Designing a nanobody against a Flavihumifacter DUF3630 protein

The target is a DUF3630 domain-containing protein from Flavihumibacter. Its site spans several strands and adjoining loops, with a mixture of aromatic, aliphatic, polar and charged side chains.

Target sequence: MCPVLHTHDGFTEAVIDEDGGLKRFYEVANLLAEELKIRFINKLDDFDSLIWDFSYKGHPLSLHYNIYTGICLYPKQAQKAIAKENKAVAEVASFLESKLWVNTARKYIS

The binder is a 114-residue nanobody, whose framework carries three binding loops, CDR1, CDR2 and CDR3.

Starting sequence: QVQLVESGGGLVQVGGSLRLSCVVSGSDFGKFRVGWYRQAPGKRREMVADITYHKRSYYAGSVKGRFTISRDNAKKTSYLQMNNVKPEDTGVYYCRLFSVKSYWGQGTQVTVSS

Folding the sequences together gives this model.
Amino acid sequence: MCPVLHTHDGFTEAVIDEDGGLKRFYEVANLLAEELKIRFINKLDDFDSLIWDFSYKGHPLSLHYNIYTGICLYPKQAQKAIAKENKAVAEVASFLESKLWVNTARKYIS
Amino acid sequence: QVQLVESGGGLVQVGGSLRLSCVVSGSDFGKFRVGWYRQAPGKRREMVADITYHKRSYYAGSVKGRFTISRDNAKKTSYLQMNNVKPEDTGVYYCRLFSVKSYWGQGTQVTVSS
Repeated sequence: MCPVLHTHDGFTEAVIDEDGGLKRFYEVANLLAEELKIRFINKLDDFDSLIWDFSYKGHPLSLHYNIYTGICLYPKQAQKAIAKENKAVAEVASFLESKLWVNTARKYIS
Repeated sequence: QVQLVESGGGLVQVGGSLRLSCVVSGSDFGKFRVGWYRQAPGKRREMVADITYHKRSYYAGSVKGRFTISRDNAKKTSYLQMNNVKPEDTGVYYCRLFSVKSYWGQGTQVTVSS
């Protein structure tokens, strides 16, 4: 399973893992913190969801877990459709794809 | 002082339809994701549907194809259209705004009778 990008009204949102659970969310968060040196802020923890905000190349983004819909990534707030924010989402999603799927495939193939 | 007020709940027969509304005040509604949740007696509050600020929608598997979430940003209102309702849809339906924190309405009761 790999990230899927959806663009709606000019805004890009990434579905990182629609079947991902809480453990998967922490794996994703740790990859962002350790590999991209991201620091999470405004951590919202609720009974069914985690929404952790961060800045990537100056763009405020949210990493969102919901027990029913999985893990997604999107701009923190509605803003004018800006190609740089869409590119930031796509770059983070591409990074996660390279770490979550390629490493797993190599581990089981060899 | 963010406030969410749900309306439109009531008694509906199995297979029927009902439309819920959630009016939001005290926020920049158009900037934030909105969700609909429900809680049956003795059960946890569960997600039914949510909709992003750019109108992409997500649904729980149990309601997909039967319910439709929508929003009207000019009216600061979200709608949940419930079609082909089933007994398991009975519960209190809550609106949720994903702002700097989650804000919740007080809920509206939906009762599906056979």

Numbering is sequential along each chain and follows no antibody scheme. All structures and binding outcomes here are computed, not measured. Each round mutates the parent sequence, meaning the best design so far.

1. Problem: Which way does binding move on changing binder tyrosine 53 to phenylalanine and arginine 56 to glutamine? Solution: Neither way appreciably, by prediction, so the parent sequence stays. CDR2 gives up a hydroxyl and a positive charge, but neither design can be placed reliably on the target, leaving no contacts to interpret.

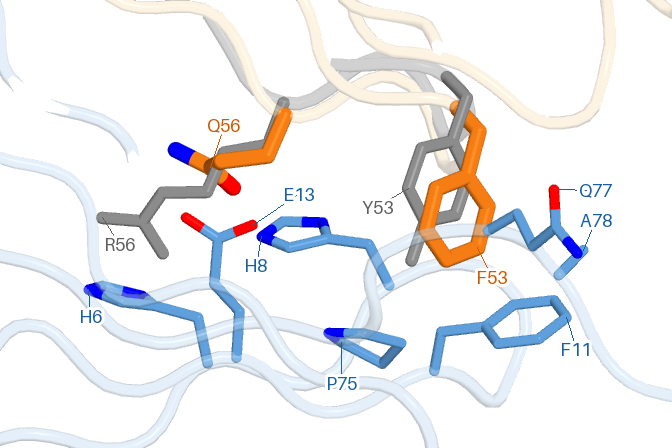
Tyrosine 53 to phenylalanine and arginine 56 to glutamine, with old side chains gray, new ones orange, and target residues, including His6, Phe11 and Glu13, blue. Dashes in these pictures mark polar contacts in a single prediction; the discussion ignores those that don't recur across predictions.

2. Problem: How does mutating binder tyrosine 58 to aspartate change engagement with the target? Solution: It weakens predicted engagement and is dropped. A short acid replaces an aromatic ring in CDR2, but with both binding orientations uncertain, the structures offer no explanation.

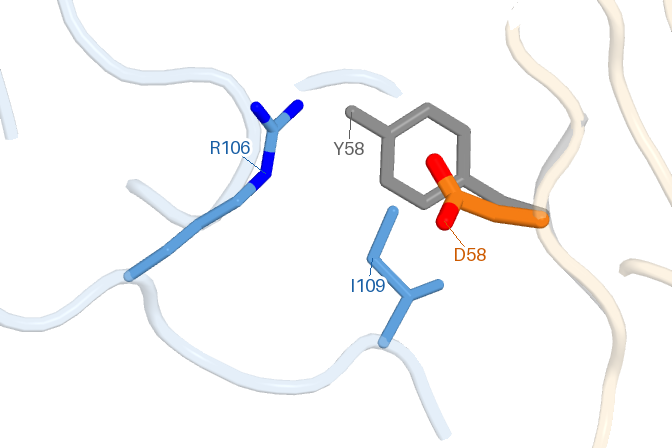
Tyrosine 58 to aspartate near target Arg106 and Ile109, with the old binder overlaid on the new pose.

3. Problem: What, in brief, follows from changing binder histidine 54 to glycine, tyrosine 58 to tryptophan and serine 102 to threonine? Solution: A large predicted improvement, and all three are carried forward. The nanobody now settles into a credible pose. In CDR2, Trp58 rests against target Tyr68 and Thr69 and hydrogen-bonds to the Tyr68 backbone, while Gly54 only grazes target His6, His8 and Phe11. Thr102 in CDR3 brushes target Leu44 and Asp46. Tryptophan's broad ring may supply an anchor and glycine may relieve crowding, but their contributions cannot be separated.

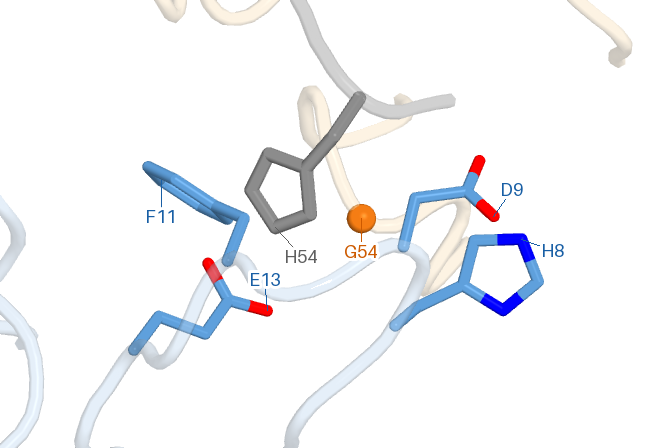
Histidine 54 to glycine, with target His8, Asp9, Phe11 and Glu13.

4. Problem: Does binding suffer on changing binder glycine 30 to serine and threonine 102 to tryptophan? Solution: Yes, predicted binding suffers greatly, and both are discarded. In the parent sequence, Gly30 in CDR1 lightly touches target Ala78, and Thr102 skims target Leu44 and Asp46. The variant has no dependable placement. Both mutations add bulk, so crowding is a possible cause.

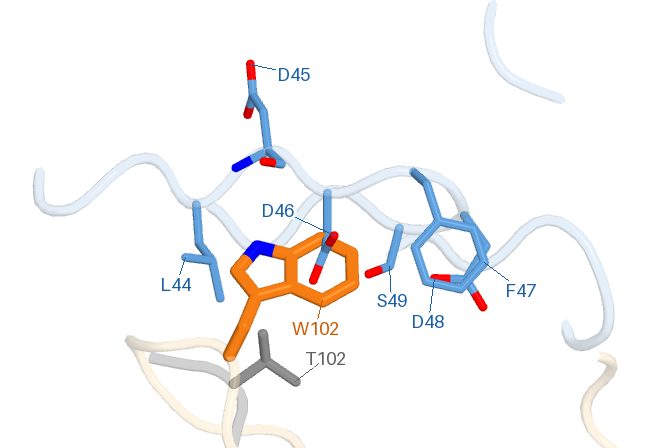
Threonine 102 to tryptophan, overlaid on the earlier pose near target Leu44, Asp46 and Phe47.

5. Problem: Is binding better, worse or the same after changing binder aspartate 28 to methionine, glycine 30 to arginine and tyrosine 53 to aspartate? Solution: Far worse, as modelled, so the parent sequence stands. Beforehand, Asp28 in CDR1 has no lasting contact, Gly30 sits by target Ala78, and Tyr53 lies against target Phe11. Afterwards, no reliable pose remains. A long side chain at 30 or a charge beside the target's aromatic ring could be responsible.

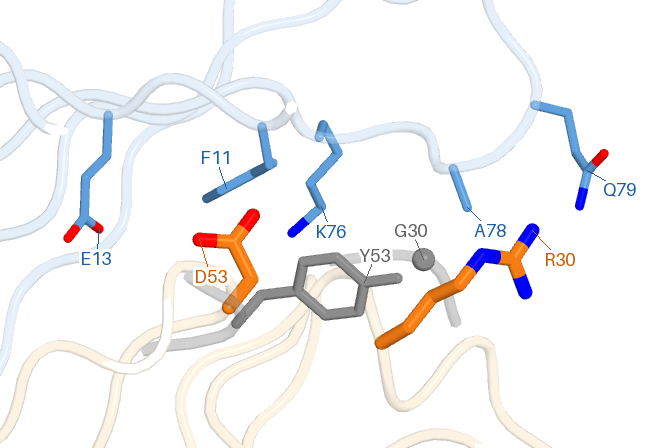
Tyrosine 53 to aspartate and glycine 30 to arginine, overlaid on the earlier pose near target Phe11 and Ala78.

6. Problem: In which direction does binding shift on changing binder aspartate 28 to glutamate and lysine 31 to threonine? Solution: Upward: predicted binding improves, and both CDR1 mutations are kept. Lys31 only skims the target, whereas Thr31 nestles against target Phe11, Tyr74, Lys76 and Ala78 and hydrogen-bonds to the backbone of Pro75, Lys76 and Ala78. Binder Glu28 gains just a faint contact with target Gln79. A short hydroxyl-bearing side chain plausibly suits this loop's exposed backbone, though neither mutation is tested alone.

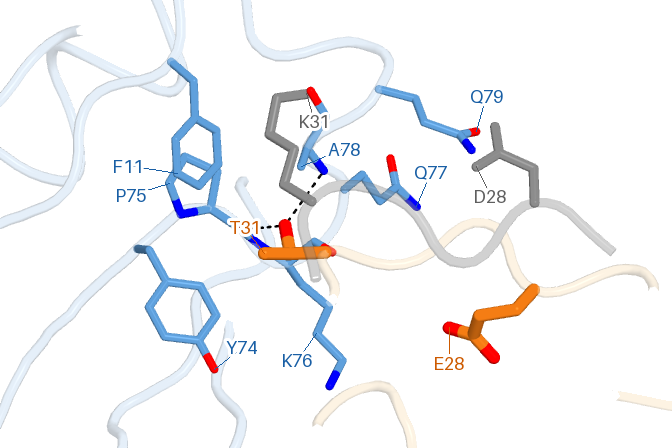
Lysine 31 to threonine and aspartate 28 to glutamate, with target Phe11 and Tyr74 through Gln79.

7. Problem: What does mutating binder arginine 56 to histidine do to engagement? Solution: It sharply weakens modelled engagement, so arginine stays. Arg56 lies against target His6 and Val15 and forms a salt bridge with Glu13. Histidine keeps only the His6 contact, and binder Ser99 loses its backbone hydrogen bond to target Lys76. Shorter and mostly neutral, histidine probably lacks the reach and charge this pose calls for.

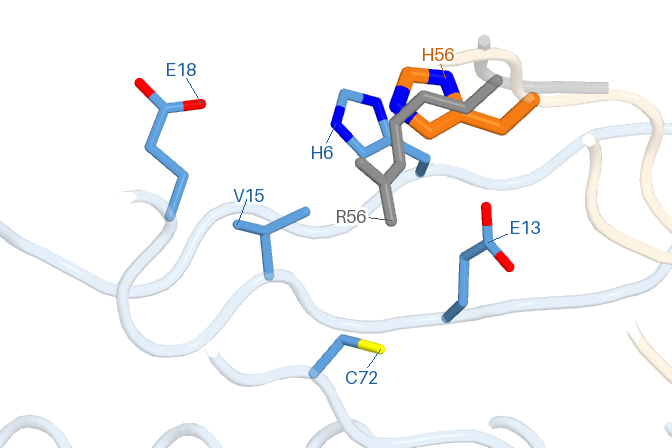
Arginine 56 to histidine, with target His6, Glu13 and Val15.

8. Problem: What is the predicted consequence of changing binder arginine 96 to histidine? Solution: Decline. Arg96 in CDR3 forms salt bridges with target Asp46 and Asp48 and a hydrogen bond with Ser49, while histidine only hydrogen-bonds to Asp46. CDR1 also shifts: Phe32 gains packing against target Phe11, Glu13 and His64, as Thr31 loses its Phe11 contact and hydrogen bonds to the target backbone. The paired acids appear to prefer a full positive charge, and arginine is retained.

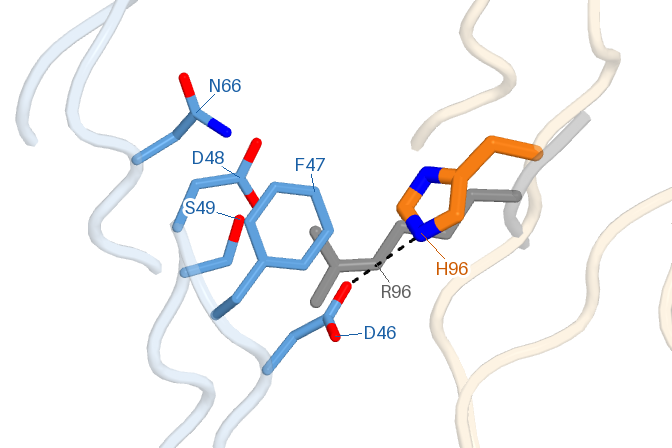
Arginine 96 to histidine, with target Asp46, Asp48 and Ser49.

9. Problem: Does binding suffer on changing binder arginine 56 to isoleucine? Solution: Yes, computed binding suffers badly, and the mutation is dropped. Isoleucine still meets target His6 but loses Val15 and the Glu13 salt bridge. Binder Arg33 pairs with that glutamate instead, while binder Thr52 loses its hydrogen bond to it and Tyr53 leaves target Ala78. A hydrophobic side chain seems no substitute for arginine in this pose.

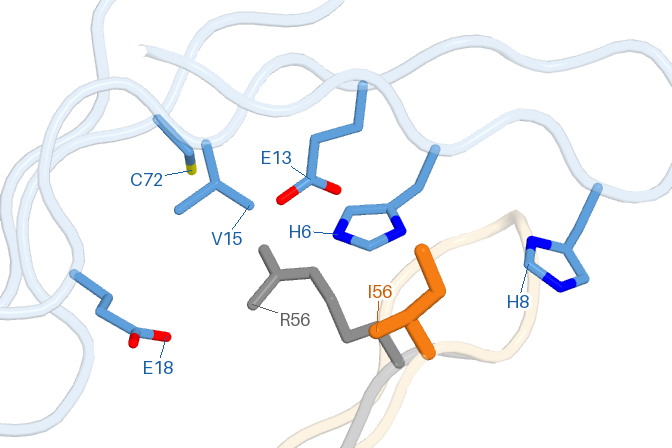
Arginine 56 to isoleucine, with target His6, Glu13 and Val15.

10. Problem: Is binding better, worse or the same after changing binder phenylalanine 29 to leucine and serine 99 to alanine? Solution: Better, by prediction, and both join the parent sequence. Phe29 in CDR1 grazes target Gln79, while Leu29 has no persistent contact. Ala99 in CDR3 keeps serine's backbone hydrogen bond to target Lys76. These contacts do not explain the gain.

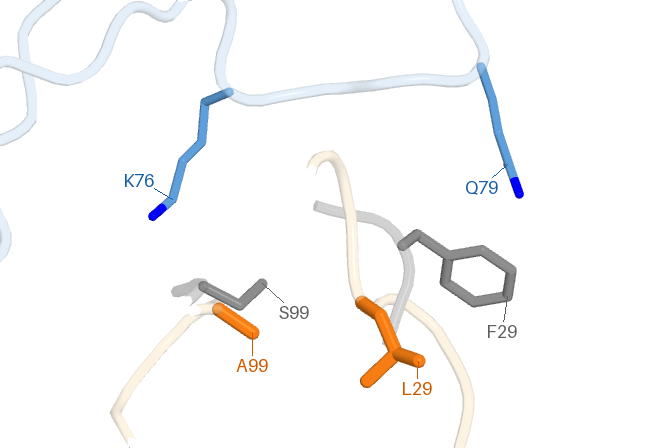
Serine 99 to alanine and phenylalanine 29 to leucine, with target Lys76 and Gln79.

11. Problem: Which way does binding go on changing binder tyrosine 53 to asparagine, arginine 96 to histidine and alanine 99 to tyrosine? Solution: Steeply downward in the prediction, so none is kept. Asn53 preserves contact with target Phe11 and Ala78. His96 trades the salt bridges to target Asp46 and Asp48 for a hydrogen bond to Asp46. Tyr99 leans on target Lys76 and Ala78 but gives up the backbone bond. Binder Thr31 also loses its hold on target Phe11 and Pro75, and new framework packing against target Phe47 does not compensate. Given round 8, histidine probably accounts for part of the loss.

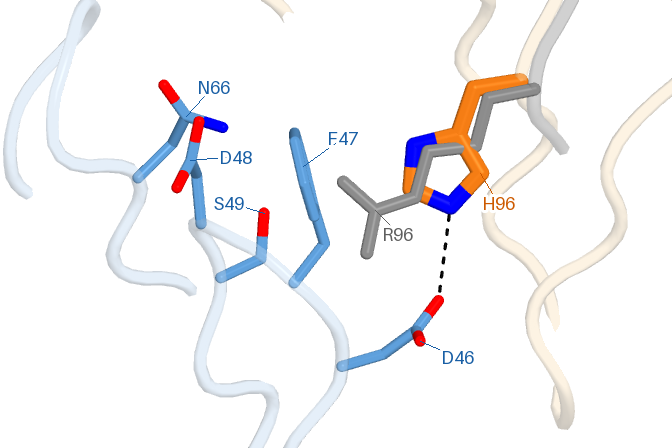
Arginine 96 to histidine, with target Asp46, Phe47 and Asp48.

12. Problem: How is engagement affected by changing binder threonine 52 to lysine and arginine 96 to serine? Solution: Predicted engagement weakens greatly, and the parent sequence remains. Thr52 in CDR2 touches and hydrogen-bonds to target Glu13, and Arg96 pairs with target Asp46 and Asp48, but the variant cannot be positioned with confidence. Lysine may be too long despite its complementary charge, and serine cannot form salt bridges.

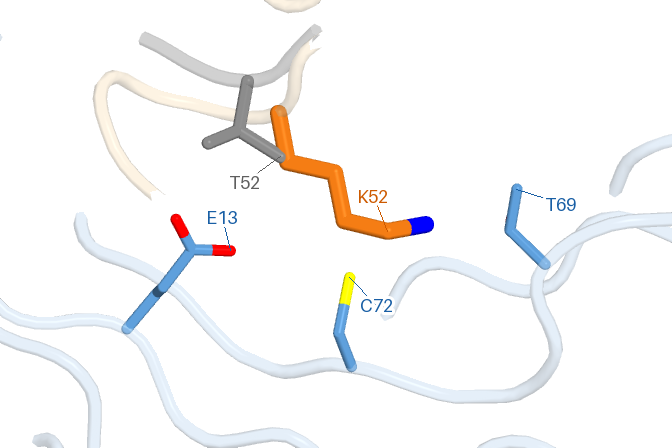
Threonine 52 to lysine, overlaid on the earlier pose near target Glu13, Thr69 and Cys72.

13. Problem: What, briefly, comes of changing binder threonine 31 to isoleucine and phenylalanine 98 to leucine? Solution: A large predicted decline, and both are set aside. Ile31 still fits against target Phe11 and the Pro75 to Ala78 loop, but without threonine's hydrogen bonds. In CDR3, Phe98 spans target Ile51 and His64, whereas leucine reaches only Ile51. Losing the hydroxyl, the ring or both could explain the result.

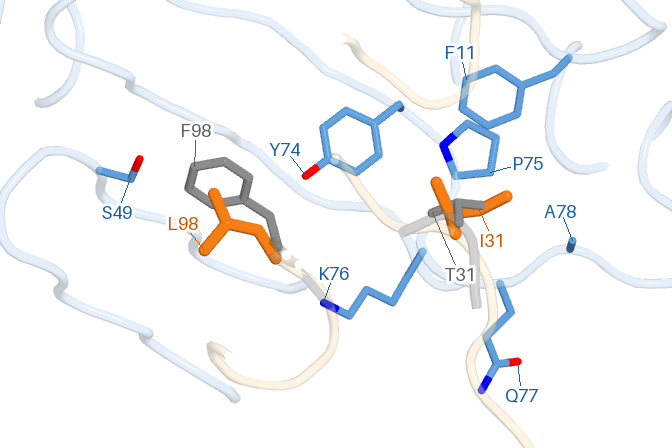
Threonine 31 to isoleucine and phenylalanine 98 to leucine, with target Phe11, Ser49 and Tyr74 through Ala78.

14. Problem: Does binding suffer on changing binder valine 100 to tryptophan? Solution: No, it is expected to hold about steady, and valine stays. This CDR3 position goes from brushing target Lys76 to packing against it. Extra contact with a flexible lysine apparently adds little.

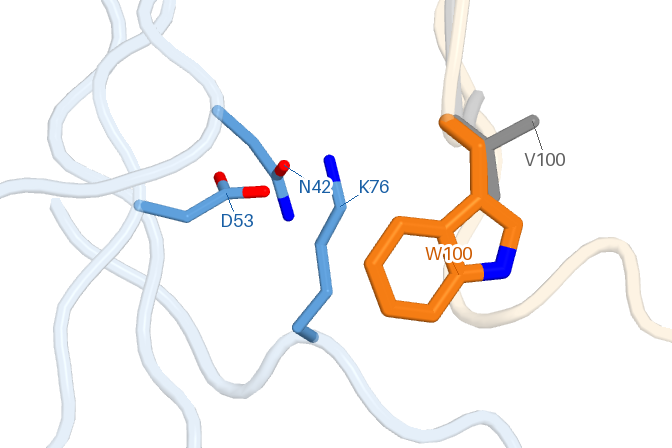
Valine 100 to tryptophan, with target Asn42, Asp53 and Lys76.

15. Problem: Is binding better, worse or the same after changing binder threonine 52 to lysine and tryptophan 58 to arginine? Solution: Far worse, as computed, so neither is adopted. In the parent sequence, Thr52 hydrogen-bonds to target Glu13 and Trp58 covers target Tyr68 and Thr69. The variant finds no trustworthy pose. Lys52 also appears in round 12, but never alone, so the missing aromatic surface may matter as much.

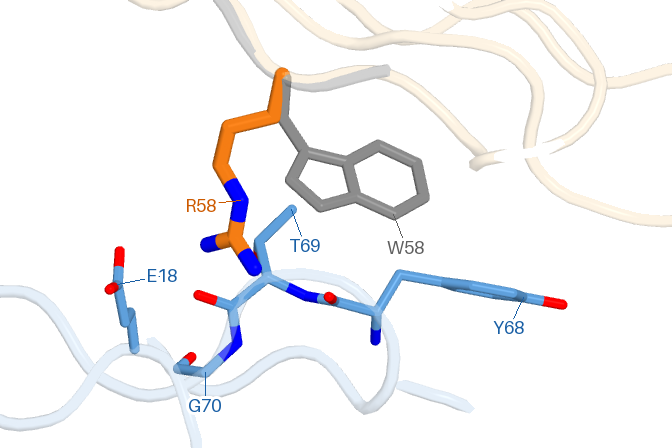
Tryptophan 58 to arginine, overlaid on the earlier pose near target Tyr68 and Thr69.

16. Problem: In which direction does binding move on changing binder tyrosine 53 to serine? Solution: Upward: modelled binding improves, and serine is carried forward. Ser53 keeps contact with target Phe11 but releases Ala78, whose backbone now hydrogen-bonds to that of binder Gly30. Binder Thr31 shifts its hydrogen bonds from target Lys76 to Gln77. Removing the bulky ring may give the target loop room to settle against CDR1.

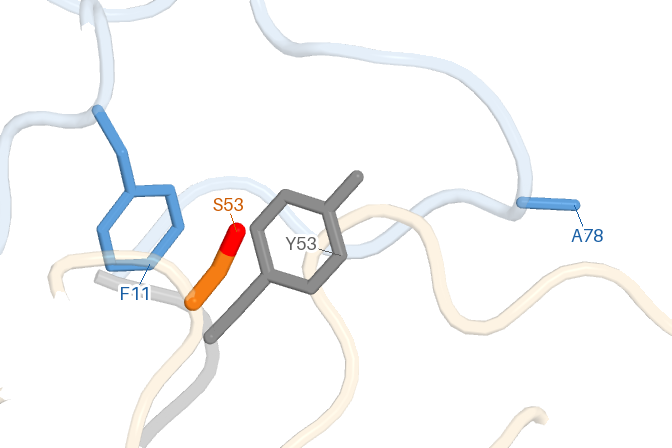
Tyrosine 53 to serine, with target Phe11 and Ala78.

17. Problem: How does engagement respond to changing binder threonine 31 to asparagine and phenylalanine 32 to leucine? Solution: It weakens greatly in the prediction, and both are rejected. Asn31 still hydrogen-bonds to the target backbone, but its packing moves from target Pro75 and Ala81 to Gln77 and Ala78. Binder Phe32 covers target Lys76, Gln77 and Ala78, whereas leucine meets only Gln77. Despite new contacts elsewhere, binder Gly30 loses its backbone bond and Lys55 its salt bridge to target Asp9. The fit of CDR1 seems sensitive to shape, though either mutation could be the cause.

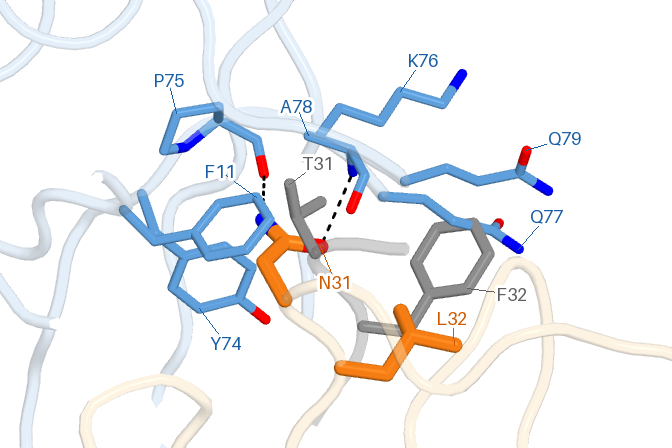
Threonine 31 to asparagine and phenylalanine 32 to leucine, with target Phe11 and Tyr74 through Gln79.

The best design comes from round 16 and is predicted to bind far better than the start, with a confidently modelled interface. Its new residues are Glu28, Leu29, Thr31, Ser53, Gly54, Trp58, Ala99 and Thr102.

Final sequence: QVQLVESGGGLVQVGGSLRLSCVVSGSELGTFRVGWYRQAPGKRREMVADITSGKRSWYAGSVKGRFTISRDNAKKTSYLQMNNVKPEDTGVYYCRLFAVKTYWGQGTQVTVSS

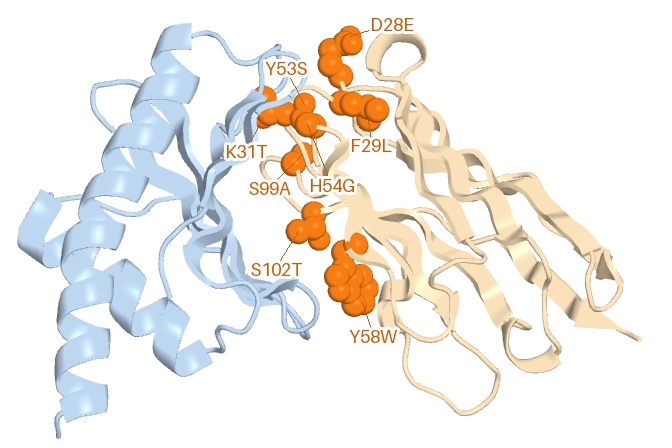
The final complex, with the target pale blue, the binder pale orange and side chains that differ from the start as orange spheres.

What does this target want from a binder? The predictions favor long, positive side chains facing its acids: binder Arg96 at target Asp46 and Asp48, and binder Arg56 at target Glu13. Single mutations support both. The model adds binder Thr52 at that same glutamate and binder Lys55 at target Asp9.

Around target Phe11 and the Pro75 to Ala78 loop, they favor small residues that permit hydrogen bonds to the backbone: binder Gly30 and Thr31, with Ser53 leaving room. Aromatic rings supply broad packing, with binder Phe32 on that loop, Trp58 on target Tyr68 and Thr69, Phe98 on target Ile51 and His64, and framework Tyr37 and Trp104 on target Phe47. Apart from Ser53, these preferences rest on modelled contacts or combined mutations.

The predictions argue against trading either key arginine for a shorter, neutral residue in this pose, and against an acid at binder position 58. More tentatively, they disfavor added bulk at binder positions 30, 52, 99 and 102, replacing Thr31, and removing the rings at 32, 58 and 98.